Engineer: The target is an anti-sigma factor antagonist from Herbaspirillum: MKLETSQNDGVMIVRASGRLDANGAGEFVVQLREQCDGTAKKLILDFSGLTELGSAGLRVLYLLSKKTKGARDCLLVAGMRPCVRDVFDDTGFVALYKVVDTVEECLHASHA

The starting nanobody, numbered sequentially along its chain, is: QVQLVESGGGLVQAGGSLRLSCAASGFTFSRYSMRWYRQAPGKEREWVAAISSDGIRTYYADSVKGRFTISRDNAKNTVYLQMNSLKPEDTAVYYCNVIIRISGGDVDEYWGQGTQVTVSA

Analyst: All structures and effects here come from comparing computer-predicted complexes, not from measurements.

Engineer: What does I99->S do in the binder's CDR3?

Analyst: It scores far below the starting design. Isoleucine rests against the target's G54, whereas with serine the model finds no reliable binding arrangement. A small polar side chain probably cannot replace that nonpolar contact.

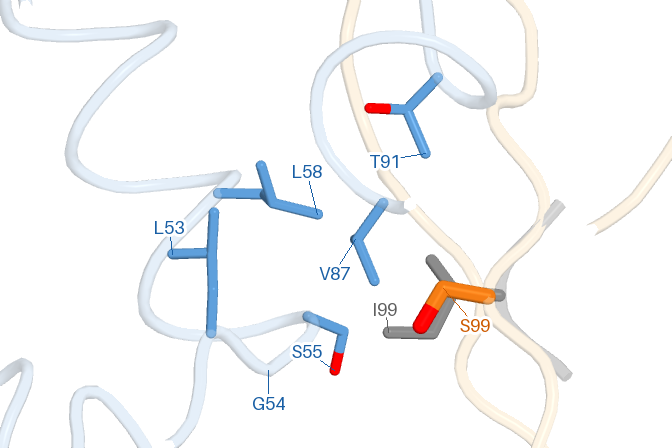
I99->S near target G54, S55 and L58, with the old side chain gray, the new one orange and target residues blue. Here and below, any dashes link polar atoms that lie close in one sampled model; the text follows the consensus of the predictions, so the two can differ.

Engineer: And S33->D, in CDR1?

Analyst: The predicted effect is strongly negative. Serine hydrogen-bonds to the target's D90, and the variant has no dependable placement. Aspartate likely brings repulsion from both D90 and nearby D86.

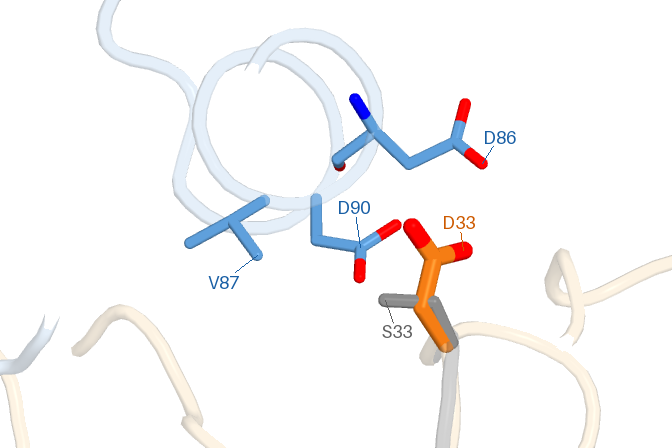
S33->D overlaid on the earlier pose, with target D86, V87 and D90.

Engineer: What about Y32->F/R57->V/Y59->N/G104->N, across the CDRs?

Analyst: The calculation strongly disfavors it. Originally, binder Y32 touches target D90, R57 and Y59 make polar bonds to target D86, and the G104 backbone hydrogen-bonds to target Y62. The variant cannot be placed with confidence, and no single substitution can be blamed.

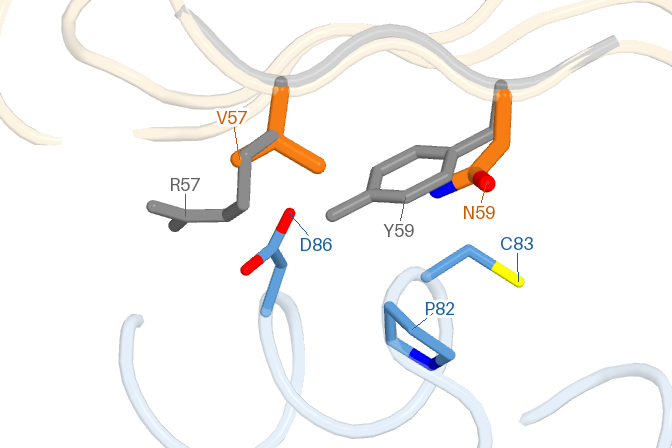
Y59->N and R57->V overlaid on the earlier pose, with target P82, C83 and D86.

Engineer: How does R31->L fare in CDR1?

Analyst: It scores below the starting design. Both side chains only graze the target's D90, so the contacts do not explain the drop.

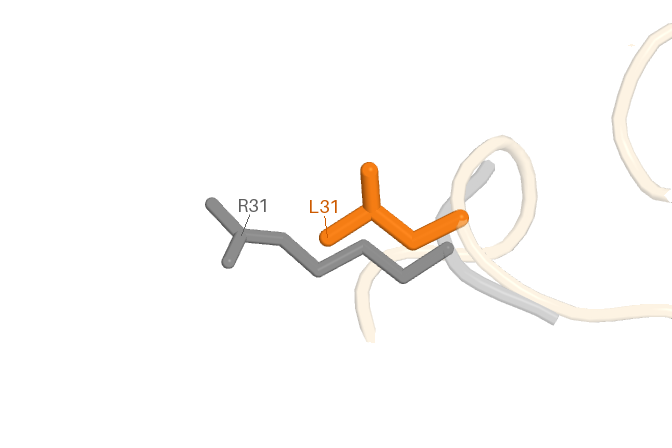
R31->L, with no target residue close enough to draw.

Engineer: What happens with Y59->R in CDR2?

Analyst: It is predicted to weaken binding greatly, with no trustworthy pose. Tyrosine lies against the target's P82 and C83 and hydrogen-bonds to D86. Arginine could in principle pair with D86, but its charge may suit the nonpolar patch poorly.

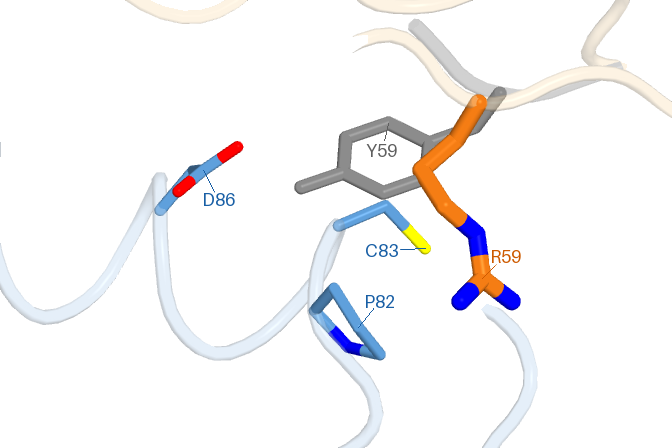
Y59->R beside target P82, C83 and D86.

Engineer: And G104->P, in CDR3?

Analyst: The predicted effect is positive, making this the best design so far. Glycine's backbone hydrogen bond to the target's Y62 gives way to a faint touch, so the contacts do not account for the gain. Proline may help by stiffening the loop.

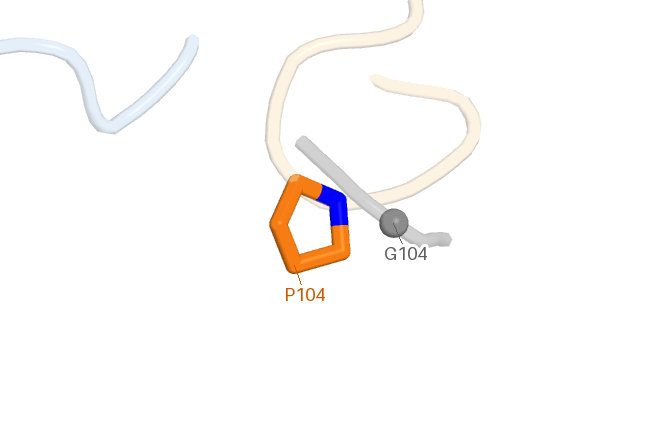
G104->P, with no target residue within drawing range.

Engineer: Keeping P104, what does R35->D do in CDR1?

Analyst: It is predicted to destabilize the complex severely. Arginine only brushes the target's V87, yet the variant has no reliable pose. Reversing the charge near the target's acidic D86 and D90 is a plausible cause.

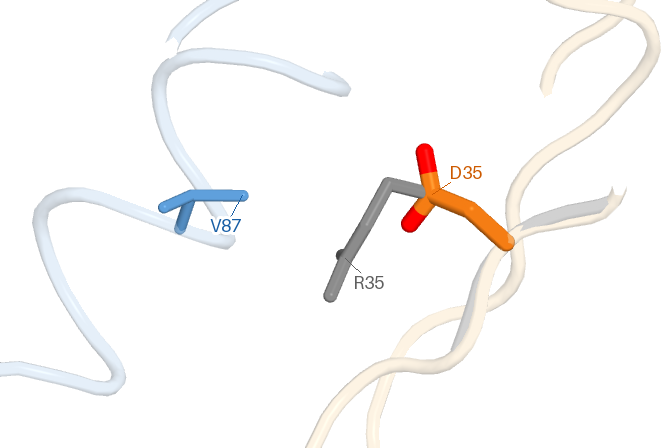
R35->D overlaid on the earlier pose, with target V87.

Engineer: What about R101->A in CDR3?

Analyst: It scores above the best design so far and takes its place. Alanine still contacts the target's T91. Binder V107 loses its contact with T91, but P104 now settles against target Y62, G92 and F93. Removing a long, charged side chain may let the loop reach that largely aromatic surface.

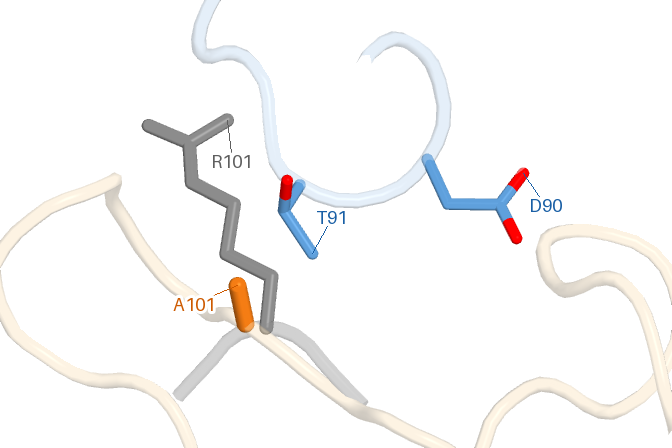
R101->A beside target D90 and T91.

Engineer: With A101 and P104 in place, how does S52->Q/S103->D/G105->S/E109->P do, in CDR2 and CDR3?

Analyst: It scores far below the best design so far. Q52 gains a hydrogen bond to target D86 and S105 meets target Y62, but P109 cannot make glutamate's hydrogen bonds to target S55. The binder also shifts, with R35 replacing R57 as the salt-bridge partner of D86. The individual effects cannot be separated.

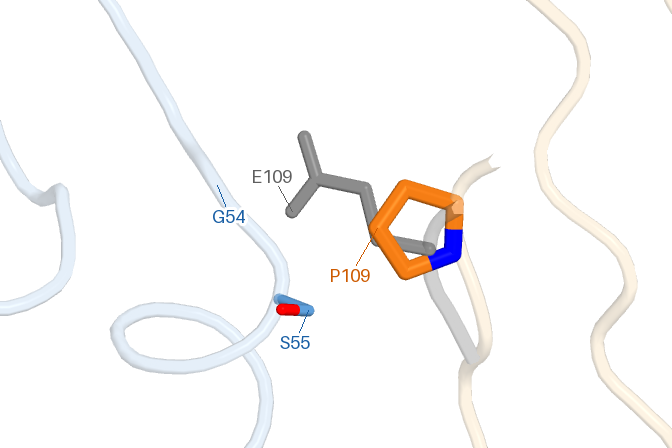
E109->P beside target G54 and S55.

Engineer: And Y59->M/A101->S/S103->N/P104->F, in the same loops?

Analyst: The predicted effect is strongly negative. M59 keeps contact with target P82 and C83 but loses the hydrogen bond to D86. F104 touches target G92 and A95, giving up proline's contacts with Y62, F93 and L96. Either loss could contribute.

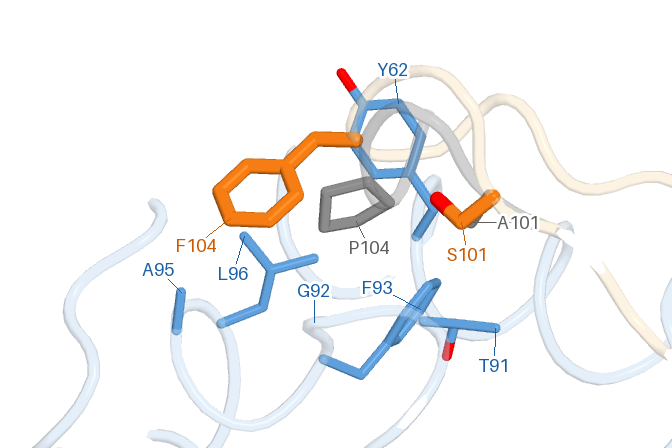
P104->F and A101->S among target Y62, T91, G92, F93 and L96.

Engineer: What does S53->R do in CDR2?

Analyst: It scores about level with the best design so far and is not kept. Serine has no consistent target contact, while arginine forms a salt bridge with the target's D90. The cost of desolvating and ordering the side chain may cancel that attraction.

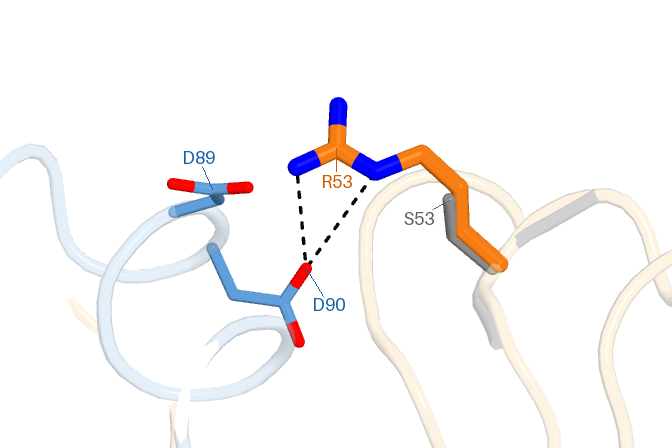
S53->R beside target D89 and D90.

Engineer: What about Y32->F/S52->N/R57->S/E109->P, across the CDRs?

Analyst: It is predicted to weaken binding substantially. The binder shifts, leaving positions 32, 52 and 57 without lasting target contacts, although its R35 gains a salt bridge to target D86. P109 again forfeits the hydrogen bonds to target S55, which makes it a suspect, though never an isolated one.

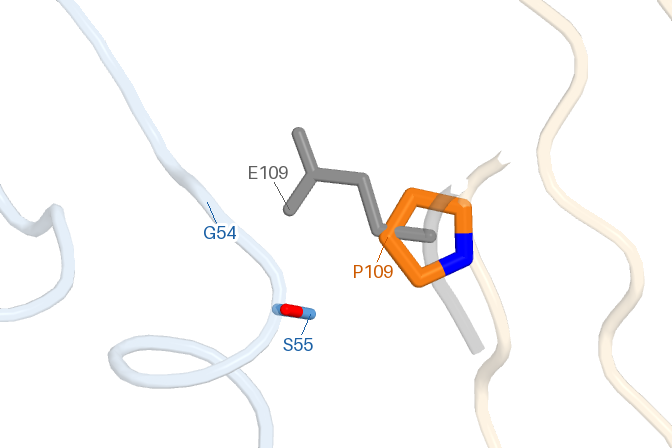
E109->P with target G54 and S55.

Engineer: How does S52->K/I99->G/S103->G/P104->D fare, in CDR2 and CDR3?

Analyst: The calculation heavily disfavors it, and gives no convincing placement. It removes I99, which lies against target G54 and V87, and puts a charge where P104 meets target Y62, F93 and L96. Lost nonpolar contact is a likely contributor, consistent with I99->S.

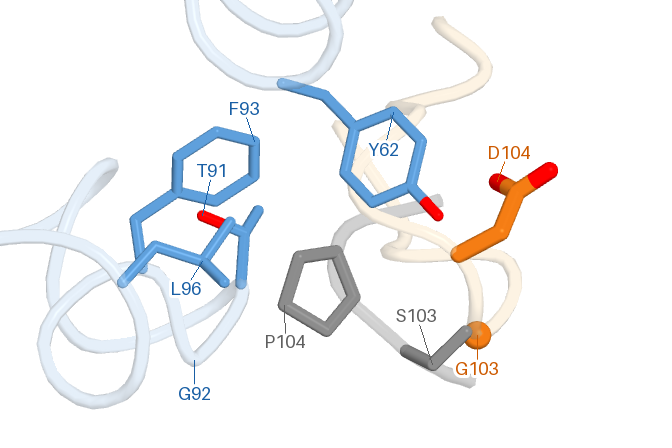
P104->D and S103->G overlaid on the earlier pose, with target Y62, T91, G92, F93 and L96.

Engineer: And S33->R, in CDR1?

Analyst: It scores far below the best design so far. Arginine forms a salt bridge with target D86, and binder R35 pairs with D86 and D90. However, serine's hydrogen bonds to D90 disappear, as do the contacts of binder Y32 with D90, R57 with D86 and Y59 with target P82. Given the aspartate result, this position seems to prefer a compact, neutral side chain.

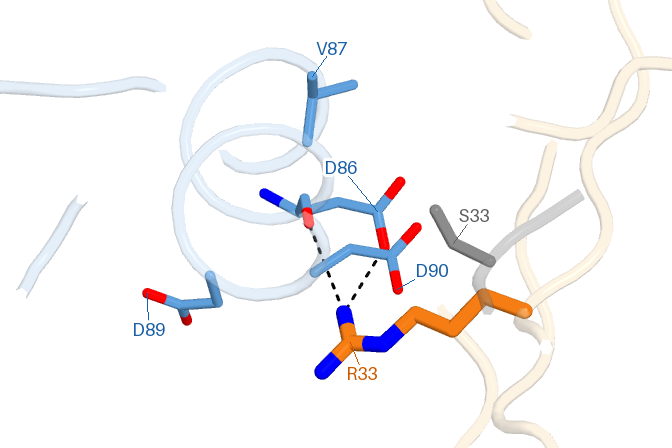
S33->R beside target D86, V87, D89 and D90.

Engineer: What happens with A101->E in CDR3?

Analyst: It is predicted to destabilize the complex markedly. Glutamate still touches target T91 and binder V107 regains that contact, but P104 comes away from target Y62, G92 and F93. This reverses the changes seen with alanine, suggesting that a long side chain of either charge hinders the loop. Repulsion from target D90 may add to the cost.

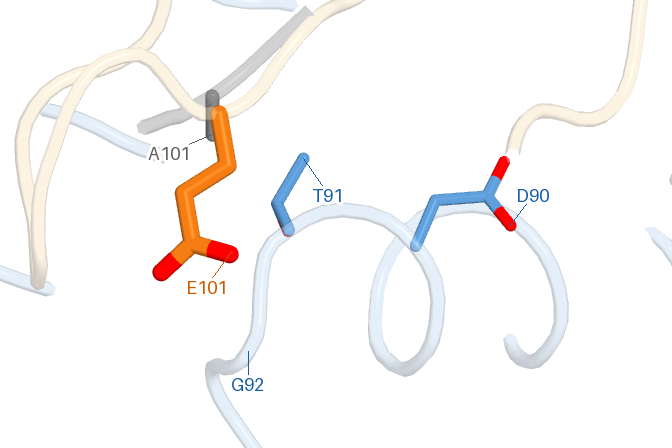
A101->E beside target D90, T91 and G92.

Engineer: What about Y32->F/S33->N/Y59->P/V107->L, across the CDRs?

Analyst: It is predicted to strengthen binding and becomes the best design so far. N33 hydrogen-bonds to target D86 and keeps a backbone hydrogen bond to D90, while binder R35 forms salt bridges with both. L107 retains valine's contacts with target S55, L58 and R59 and also reaches F93.

These gains apparently outweigh the losses: F32 and P59 only skim the target, and binder R57 leaves D86. No one substitution can take the credit.

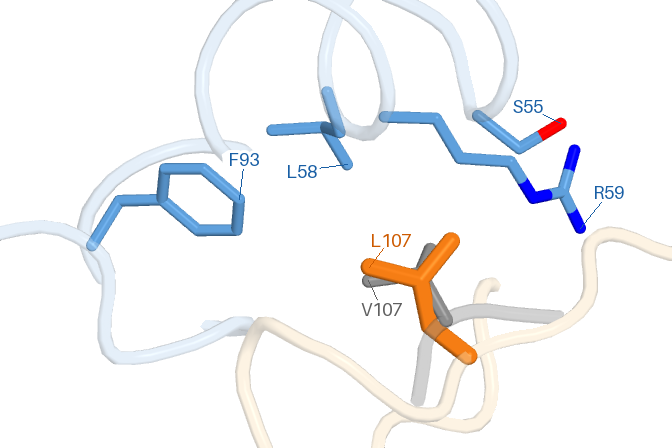
V107->L among target S55, L58, R59 and F93.

Engineer: From that design, what does F32->Y/N33->D/S103->L/G105->T do, in CDR1 and CDR3?

Analyst: The predicted effect is strongly negative, with no dependable pose. The replaced F32, S103 and G105 make only glancing contacts, whereas N33 hydrogen-bonds to target D86 and D90. Aspartate there is the likeliest cause, since S33->D alone is also strongly disfavored.

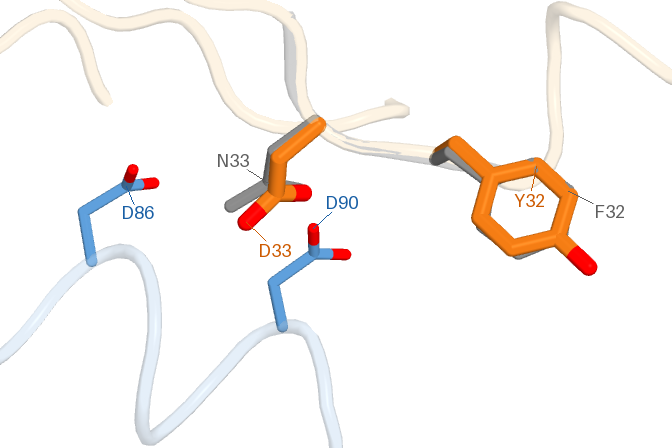
N33->D and F32->Y overlaid on the earlier pose, with target D86 and D90.

Engineer: Which design is best overall?

Analyst: The one carrying Y32->F/S33->N/Y59->P/R101->A/G104->P/V107->L. It scores far above the start and has a confidently predicted interface, although real binding remains unknown.

Its sequence is: QVQLVESGGGLVQAGGSLRLSCAASGFTFSRFNMRWYRQAPGKEREWVAAISSDGIRTPYADSVKGRFTISRDNAKNTVYLQMNSLKPEDTAVYYCNVIIAISPGDLDEYWGQGTQVTVSA

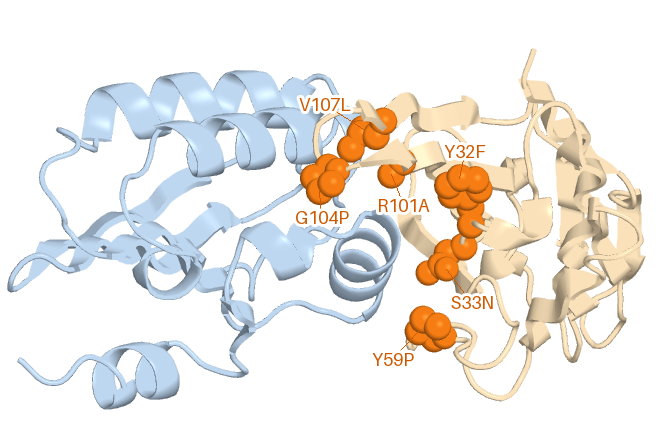
The final complex, with the target pale blue, the binder pale orange and side chains that differ from the start as orange spheres.

Engineer: What does this target want from a binder?

Analyst: At the target's acidic helix residues D86 and D90, the predictions favor a compact, neutral hydrogen-bonding side chain at binder position 33, with arginine at 35.

In CDR3 they favor nonpolar side chains: I99 against target L58, V87 and T91, a small A101 beside T91, P104 against Y62, F93 and L96, and L107 against L58 and F93.

Around these, the favored design keeps binder D108 paired with target R59 and E109 hydrogen-bonded to target S55. Its framework contributes too, with E44 pairing with target R19, Y37 and R45 meeting target E52, and W47 covering target P82 and C83.

The predictions argue against aspartate at binder positions 33 or 35, arginine at 33 or 59, long charged side chains at 101, and shrinking I99. An added salt bridge is not enough by itself, particularly when it displaces existing contacts.